Engineer: What surface does this 72-residue minibinder cover on its target, an HTH arsR-type domain-containing protein from Pseudomonadota?

Target: MDSNLVVRALGALAHESRLAIFRALVVAGPEGMPAGEIAQQLGLSPSGLSFHLKDLSHAGLVNSEQKGRFIFYSANFDAMNGLLGFLTENCCAGADCSVQGASQCQGAKS

Starting binder: SSPYIQKYALIAPYAGAFLAVKDGDDDDDKAFDEVVEDALEFVKDDPDLQKMLKKAKKNRKKIKKKVKKLLN

Computed backbone of the complex, before any changes:
């Protein structure tokens, strides 16, 4: 993942409501959840949620899939991996091991 | 914890730092602290992730510097 994509992803997450939406989808896991359930859990208006899901999808952080009559939204696991790979790229070489602890900075770890 | 939860916990401090830099609030880092505190509650049953996020909170200036470089 290049720096331009990382900036887009972090920029999309740099909003209180969008971060809360993304966290809810992280909890839901790979199966995701329909928009109505997201709106209900977070107390968001349907139109506000629609705008935020569009932004998150545009940044590559959220996928959608139609499952029967509903569209299910899920966090993009590959995007999360790419984002972390970039953010931790020089963790052990610099003083930037602040969030990884030992697991990401031990060299041979993936 | 699930792999999704682990990766969110690692991303959250950077998202919080991005938000803090975007808002231009360098005095109290309210936005950063709110994001990290939400992440701490989210992973309250995982002591390793708790420790990692608390370390990130102590190193917020370094994380913000990294995010500022990305925006440059």
């Amino acid at each position: 993942m290049d720096s331009n994509l990382v900036v887009r992803a972090l920029g999309a997450l740099a909003h209180e409501s969008r971060l809360a939406i993304f966290r809810a989808l992280v909890v839901a896991g790979p199966e995701g959840m329909p928009a109505g359930e997201i709106a209900q859990q977070l107390g968001l208006s349907p139109s506000g949620l629609s705008f935020h899901l569009k932004d998150l999808s545009h940044a590559g952080l959220v996928n959608s899939e139609q499952k029967g009559r509903f569209i299910f939204y899920s966090a993009n696991f590959d995007a999360m991996n790419g984002l972390l790979g970039f953010l931790t790229e020089n963790c052990c070489a610099g003083a930037d091991c602040s969030v990884q602890g030992a697991s990401q900075c031990q060299g041979a770890k993936s | 914890s699930s792999p999704y939860i682990q990766k969110y916990a690692l991303i959250a401090p950077y998202a919080g730092a991005f938000l803090a830099v975007k808002d231009g609030d360098d005095d109290d880092d309210k936005a950063f602290d709110e994001v990290v505190e939400d992440a701490l509650e989210f992973v309250k049953d995982d002591p390793d992730l708790q420790k990692m996020l608390k370390k990130a909170k102590k190193n917020r200036k370094k994380i913000k510097k990294k995010v500022k470089k990305l925006l440059n």

Analyst: A largely hydrophobic, helical surface, including target Leu10, Phe22, Val26, Phe77 and Leu84, with polar partners at Arg23 and Asn81. Binder helix 1 supplies most contacts. All structures and binding changes here are computed, with nothing measured in a lab. Each variant is compared with the template, the best design so far.

Engineer: Does P13A with F18Y reduce affinity?

Analyst: Yes, predicted affinity falls sharply. In helix 1, Ala13 loses proline's contact with target Val99, while Tyr18 keeps target Leu10, Gly11 and Ala14 but loses Val7. The binder shifts, and either substitution could be responsible.

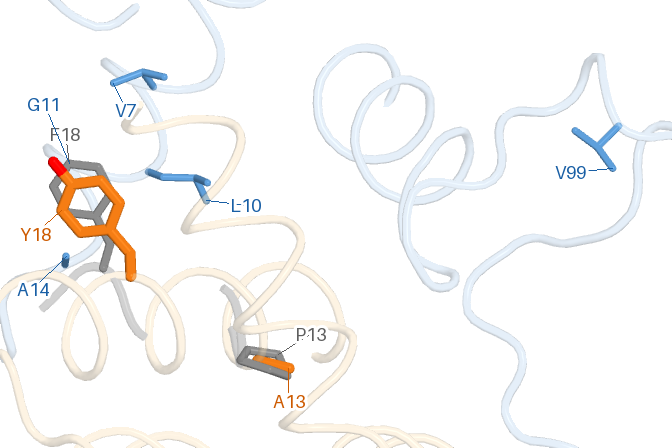
P13A and F18Y, old side chains gray and new orange, with target Val7, Leu10, Ala14 and Val99 in blue. Each close-up shows one of several predicted models, with close polar atoms joined by dashes; the discussion ignores those that don't recur across predictions.

Engineer: Does Y14N with K62E raise, lower or preserve binding?

Analyst: It lowers predicted binding greatly. Binder Tyr14 spans target Leu10, Leu87 and Val99, whereas the small, polar asparagine reaches only Leu87, and the binder moves. Position 62 only grazes the target either way, so the missing ring is the likelier cause.

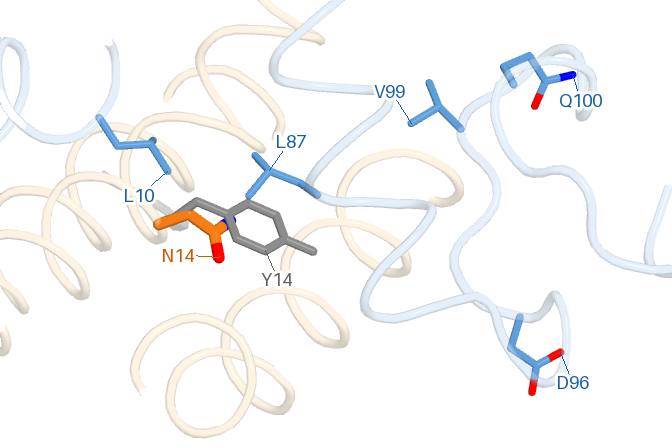
Y14N beside target Leu10, Leu87 and Val99.

Engineer: What effect do K7R and I11L have?

Analyst: Predicted affinity increases, and this becomes the template. Binder Arg7 keeps lysine's hydrogen bond to target Asn81, and Leu11 meets the same target Met80, Leu83 and Leu84 as isoleucine. Binder Ile5 gains contact with target Val26. The fit may be subtly better, but neither substitution can take sole credit.

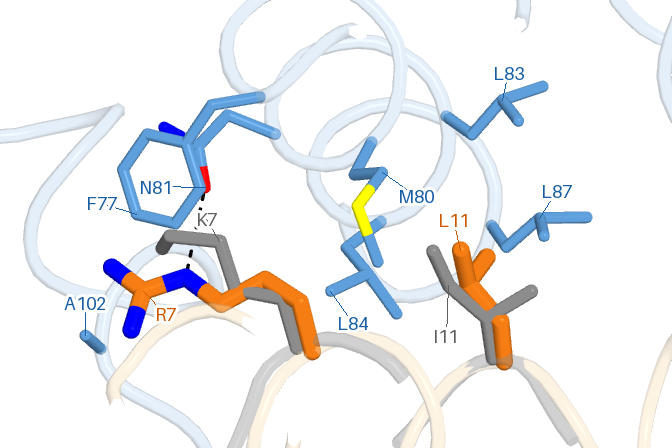
K7R and I11L with target Phe77, Met80, Asn81, Leu83 and Leu84.

Engineer: Does P3I with L11I weaken binding?

Analyst: Yes, modelled affinity decreases. Binder position 3 still touches target Phe77, and position 11 keeps its hydrophobic partners, so the contacts leave this loss unexplained.

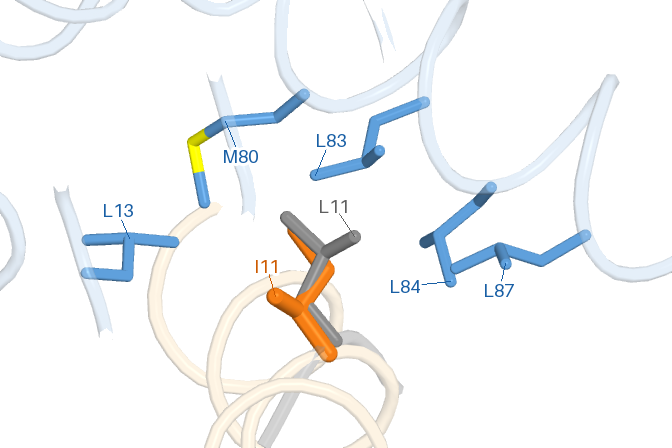
L11I against target Met80, Leu83 and Leu84.

Engineer: Which way, if any, do I5W and F18Y move binding?

Analyst: Far down, in the prediction. Binder Trp5 retains contact with target Val26, while Tyr18 again loses target Val7. Tryptophan's bulk or tyrosine's hydroxyl may be awkward on these nonpolar patches, but their effects aren't separated.

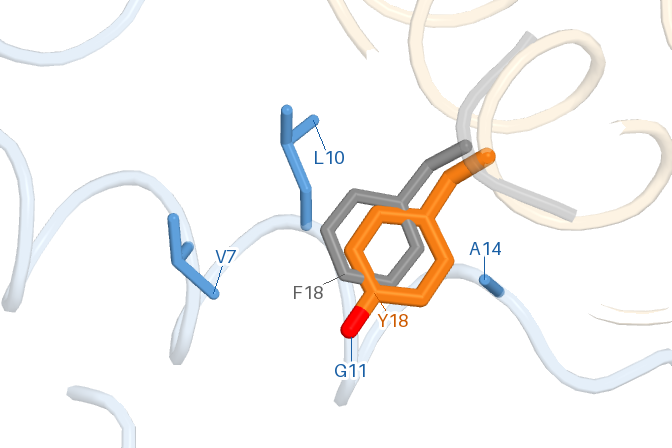
F18Y near target Val7, Leu10, Gly11 and Ala14.

Engineer: Evaluate P3W together with L70K.

Analyst: Computed affinity drops steeply, and the binder repositions. Its Trp3 stays on target Phe77. In helix 3, Lys70 keeps leucine's contact with target Phe86 and adds a hydrogen bond to its backbone. Placing a charge on that hydrophobic patch may cost more than the bond returns.

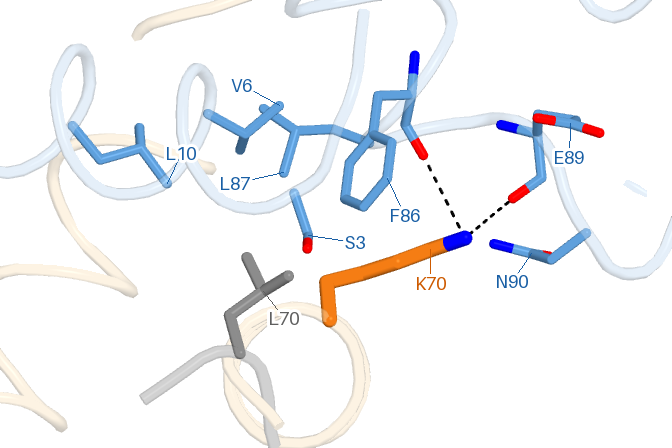
L70K among target Val6, Leu10, Phe86 and Leu87.

Engineer: Do S2L and L70W reduce affinity?

Analyst: Yes, predicted affinity is much lower. Binder position 2, in a loop, has no lasting contact either way. Trp70 reaches beyond target Phe86 to Leu10 and Leu87, but hydrogen bonds disappear from binder Tyr8 to target Arg23 and from binder Lys66 to target Leu87. The large ring may disturb the wider fit.

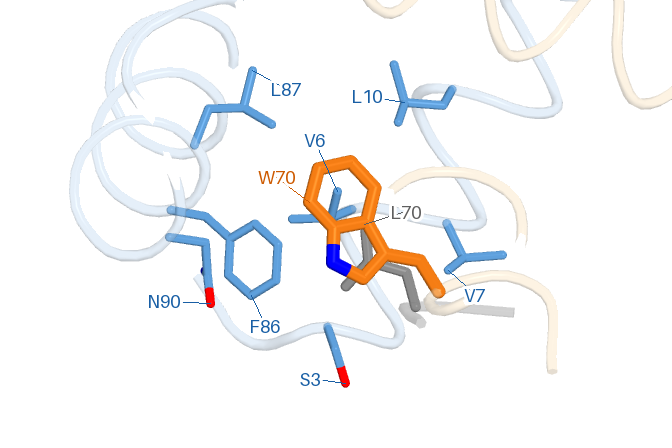
L70W with target Leu10, Phe86 and Leu87.

Engineer: Is binding raised, lowered or preserved by R7L with A56L?

Analyst: Lowered, by prediction. Binder Leu7 cannot make arginine's hydrogen bond to target Asn81, and also loses target Leu84. In helix 3, Leu56 rests on target Ser98 and Val99, which alanine only brushes. Binder Tyr8 loses its hydrogen bond too, so polar losses may outweigh the added packing.

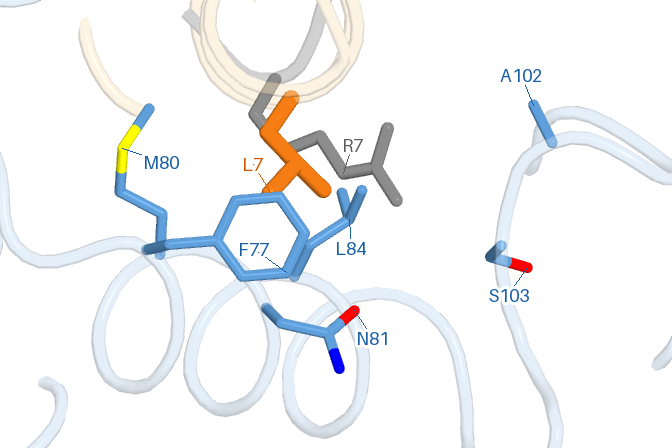
R7L beside target Phe77, Met80, Asn81 and Leu84.

Engineer: How do Y8Q and F18Y affect affinity?

Analyst: Modelled affinity decreases greatly. Binder Gln8 preserves the hydrogen bond to target Arg23 but loses target Leu19, and Tyr18 again misses target Val7. Binder Pro3 and Tyr4 also shed contacts. The ring at position 8 may matter beyond its hydrogen bond, though F18Y clouds that reading.

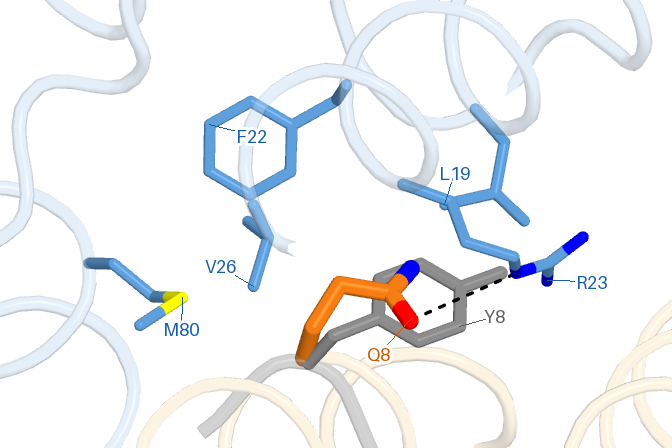
Y8Q facing target Leu19, Phe22, Arg23 and Val26.

Engineer: Does Y4I with A15Q cost affinity?

Analyst: Yes, a large loss is predicted. Binder Tyr4 covers target Val26, Gly29, Pro30, Ala75 and Phe77; the shorter isoleucine keeps just Val26 and Phe77, adding Met80. Binder Gln15 hydrogen-bonds to the backbone of target Leu10 and Leu13, which alanine hardly reaches. The binder shifts, perhaps from lost coverage or crowding at position 15.

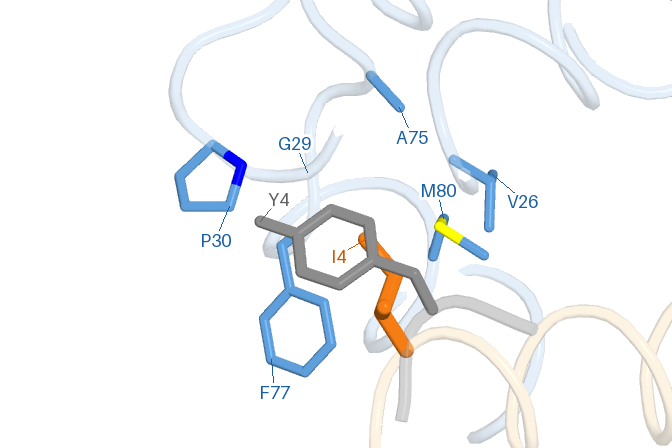
Y4I with target Val26, Gly29, Pro30, Ala75 and Phe77.

Engineer: Do Y4M and A56L strengthen, weaken or preserve binding?

Analyst: They weaken predicted binding severely. Binder Met4 misses the target loop at Gly29 and Pro30, Leu56 finds no stable partner, and the binder moves. Both replacements for Tyr4 lose that loop, suggesting that a broad ring suits the site.

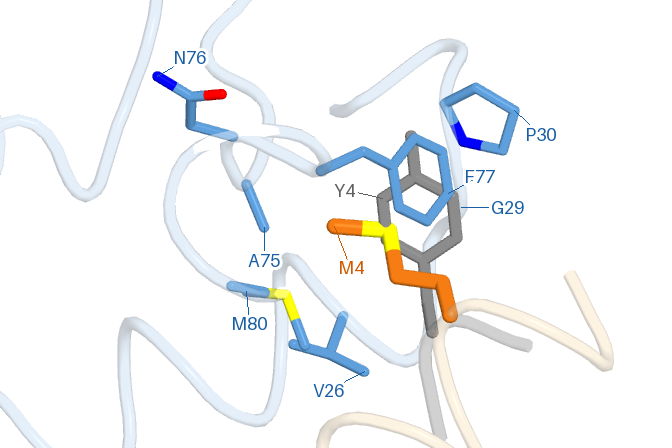
Y4M near target Val26, Gly29, Pro30 and Phe77.

Engineer: What is the effect of A56L with L70V?

Analyst: Computed affinity decreases. Binder Leu56 again lacks a steady contact. Val70 keeps target Phe86 and adds Val6, but binder Lys66 loses its bond to the backbone of target Leu87. Leucine at position 70 may seat helix 3 better than the shorter valine.

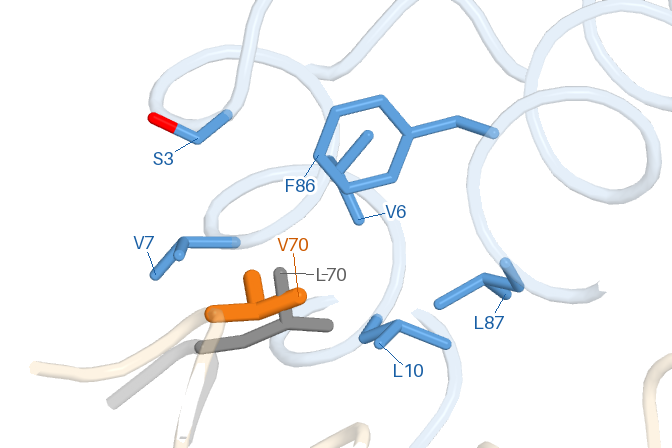
L70V beside target Val6, Phe86 and Leu87.

Engineer: Does Y8W with L19M lower affinity?

Analyst: Yes, it is expected to fall. Binder Trp8 loses target Leu19 and the hydrogen bond to Arg23, while binder Met19 keeps target Ala14 and adds His15. Tyrosine's pairing of ring and hydroxyl may suit position 8 better.

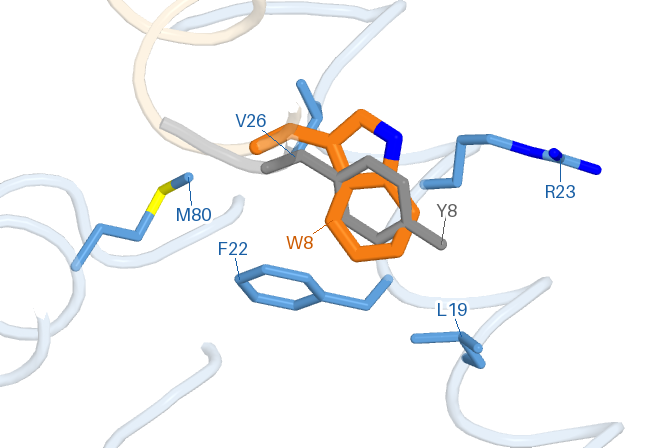
Y8W against target Leu19, Phe22, Arg23 and Val26.

Engineer: Indicate whether F18Y with E34K raises, lowers or preserves binding.

Analyst: It raises predicted binding, and both substitutions join the template. In helix 2, Glu34 has no steady contact, whereas Lys34 forms a salt bridge with target Glu16. Binder Tyr18 loses target Val7 as before. Since the earlier variants containing F18Y fare badly, the charge reversal is the plausible source, though it isn't tested alone.

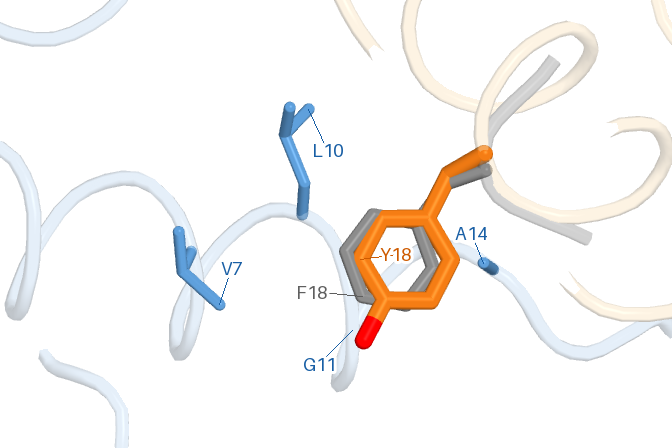
F18Y with target Val7, Leu10, Gly11 and Ala14.

Engineer: Evaluate A9I with M52F.

Analyst: Modelled affinity decreases. Binder position 9 stays off the interface, and Phe52 in helix 3 gains target Val99. However, binder Phe42 loses target Val26, and binder Leu70 loses target Ser3 and Val7, which may outweigh that gain.

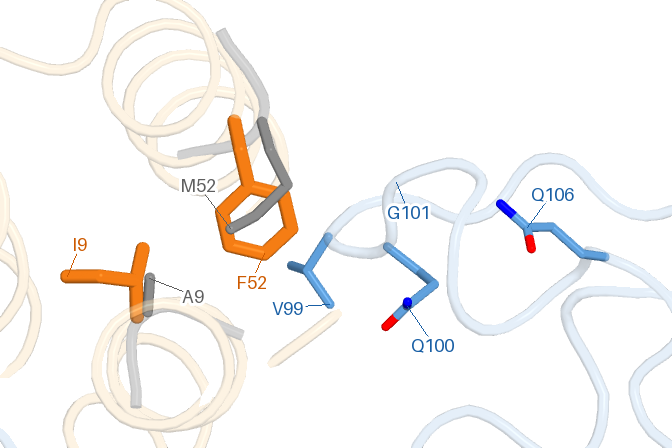
M52F and A9I, with target Val99, Gln100 and Gly101.

Engineer: Do V35T and K66R reduce affinity?

Analyst: No, predicted affinity seems steady, and the template stays. In helix 2, the more polar Thr35 loosens valine's contact with target Leu19. Binder Arg66 gives up packing against target Leu87 but bonds to the backbone of both Phe86 and Leu87. These changes may be small or may cancel.

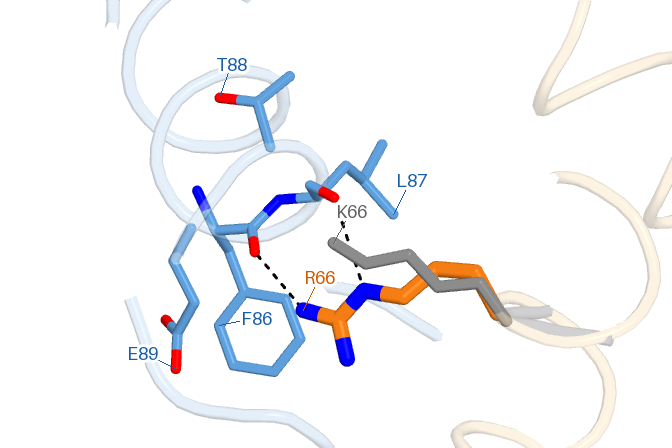
K66R beside target Phe86 and Leu87.

Engineer: Does binding rise, fall or hold with R7H and L19H?

Analyst: It falls a long way in the prediction. Binder His7 keeps arginine's partners, including the bond to target Asn81, and His19 still touches target Ala14. The binder shifts, but the local contacts don't explain why.

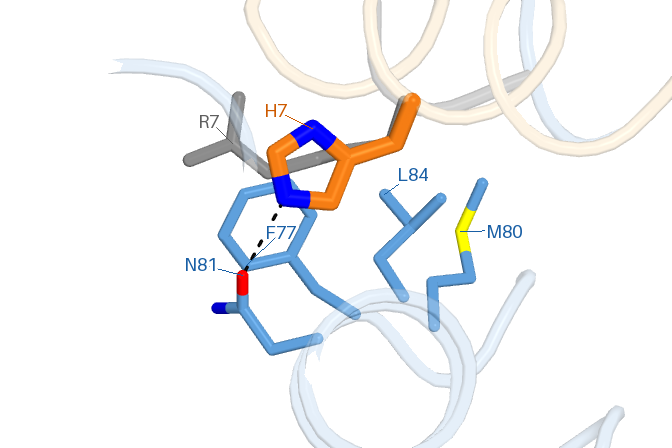
R7H among target Phe77, Met80, Asn81 and Leu84.

Engineer: How do K55I and K66Y affect affinity?

Analyst: No discernible effect is predicted, so neither is kept. Binder position 55 remains without a partner. Tyr66 retains the backbone bond to target Leu87 and adds Asn90, Cys91 and Cys97, perhaps offset by binder Leu70 losing target Ser3 and Val7.

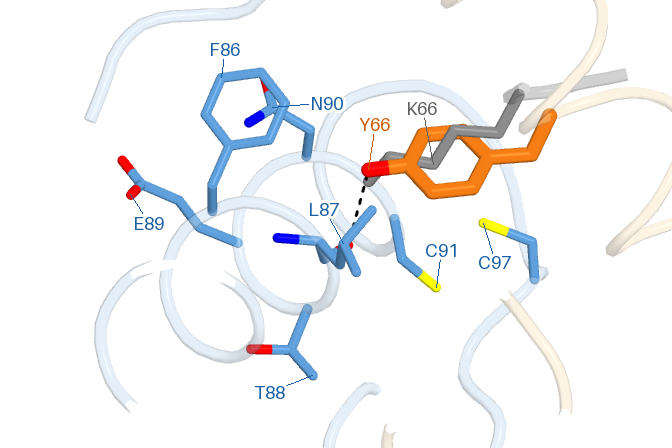
K66Y with target Leu87, Asn90, Cys91 and Cys97.

Engineer: Which design is best overall?

Analyst: The one carrying K7R, I11L, F18Y and E34K. It is predicted to bind far better than the start, with a confidently modelled interface.

Its sequence: SSPYIQRYALLAPYAGAYLAVKDGDDDDDKAFDKVVEDALEFVKDDPDLQKMLKKAKKNRKKIKKKVKKLLN

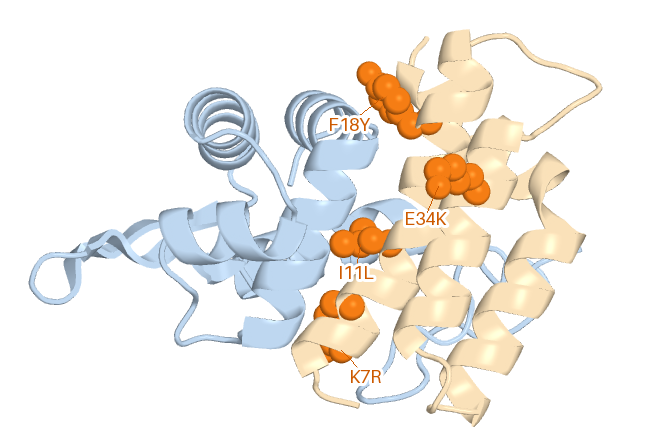
The whole final complex, target pale blue and binder pale orange, with substituted side chains as orange spheres.

Engineer: What does this target want from a binder?

Analyst: Substitutions come in pairs here, so individual preferences are inferences. The predictions favor a helix 1 rich in aromatic and hydrophobic side chains: Tyr4 reaching the target's Gly29 and Pro30, Tyr8 lying on target Phe22 and bonding to Arg23, Leu11 against target Met80, Leu83 and Leu84, and Tyr14 on target Leu87. Binder position 18 holds a ring near target Gly11, without clear evidence that tyrosine beats phenylalanine.

Around that core, they favor binder Arg7 bonding to target Asn81, a positive charge at 34 opposite target Glu16, and leucine at 70 on target Phe86. Binder position 66 accepts several hydrogen bond donors to the target backbone. They disfavor removing the rings at binder positions 4, 8 and 14, enlarging Tyr8, putting leucine or histidine at 7, and making position 70 charged, bulkier or shorter. Extra contacts often bring no predicted gain when established ones are lost.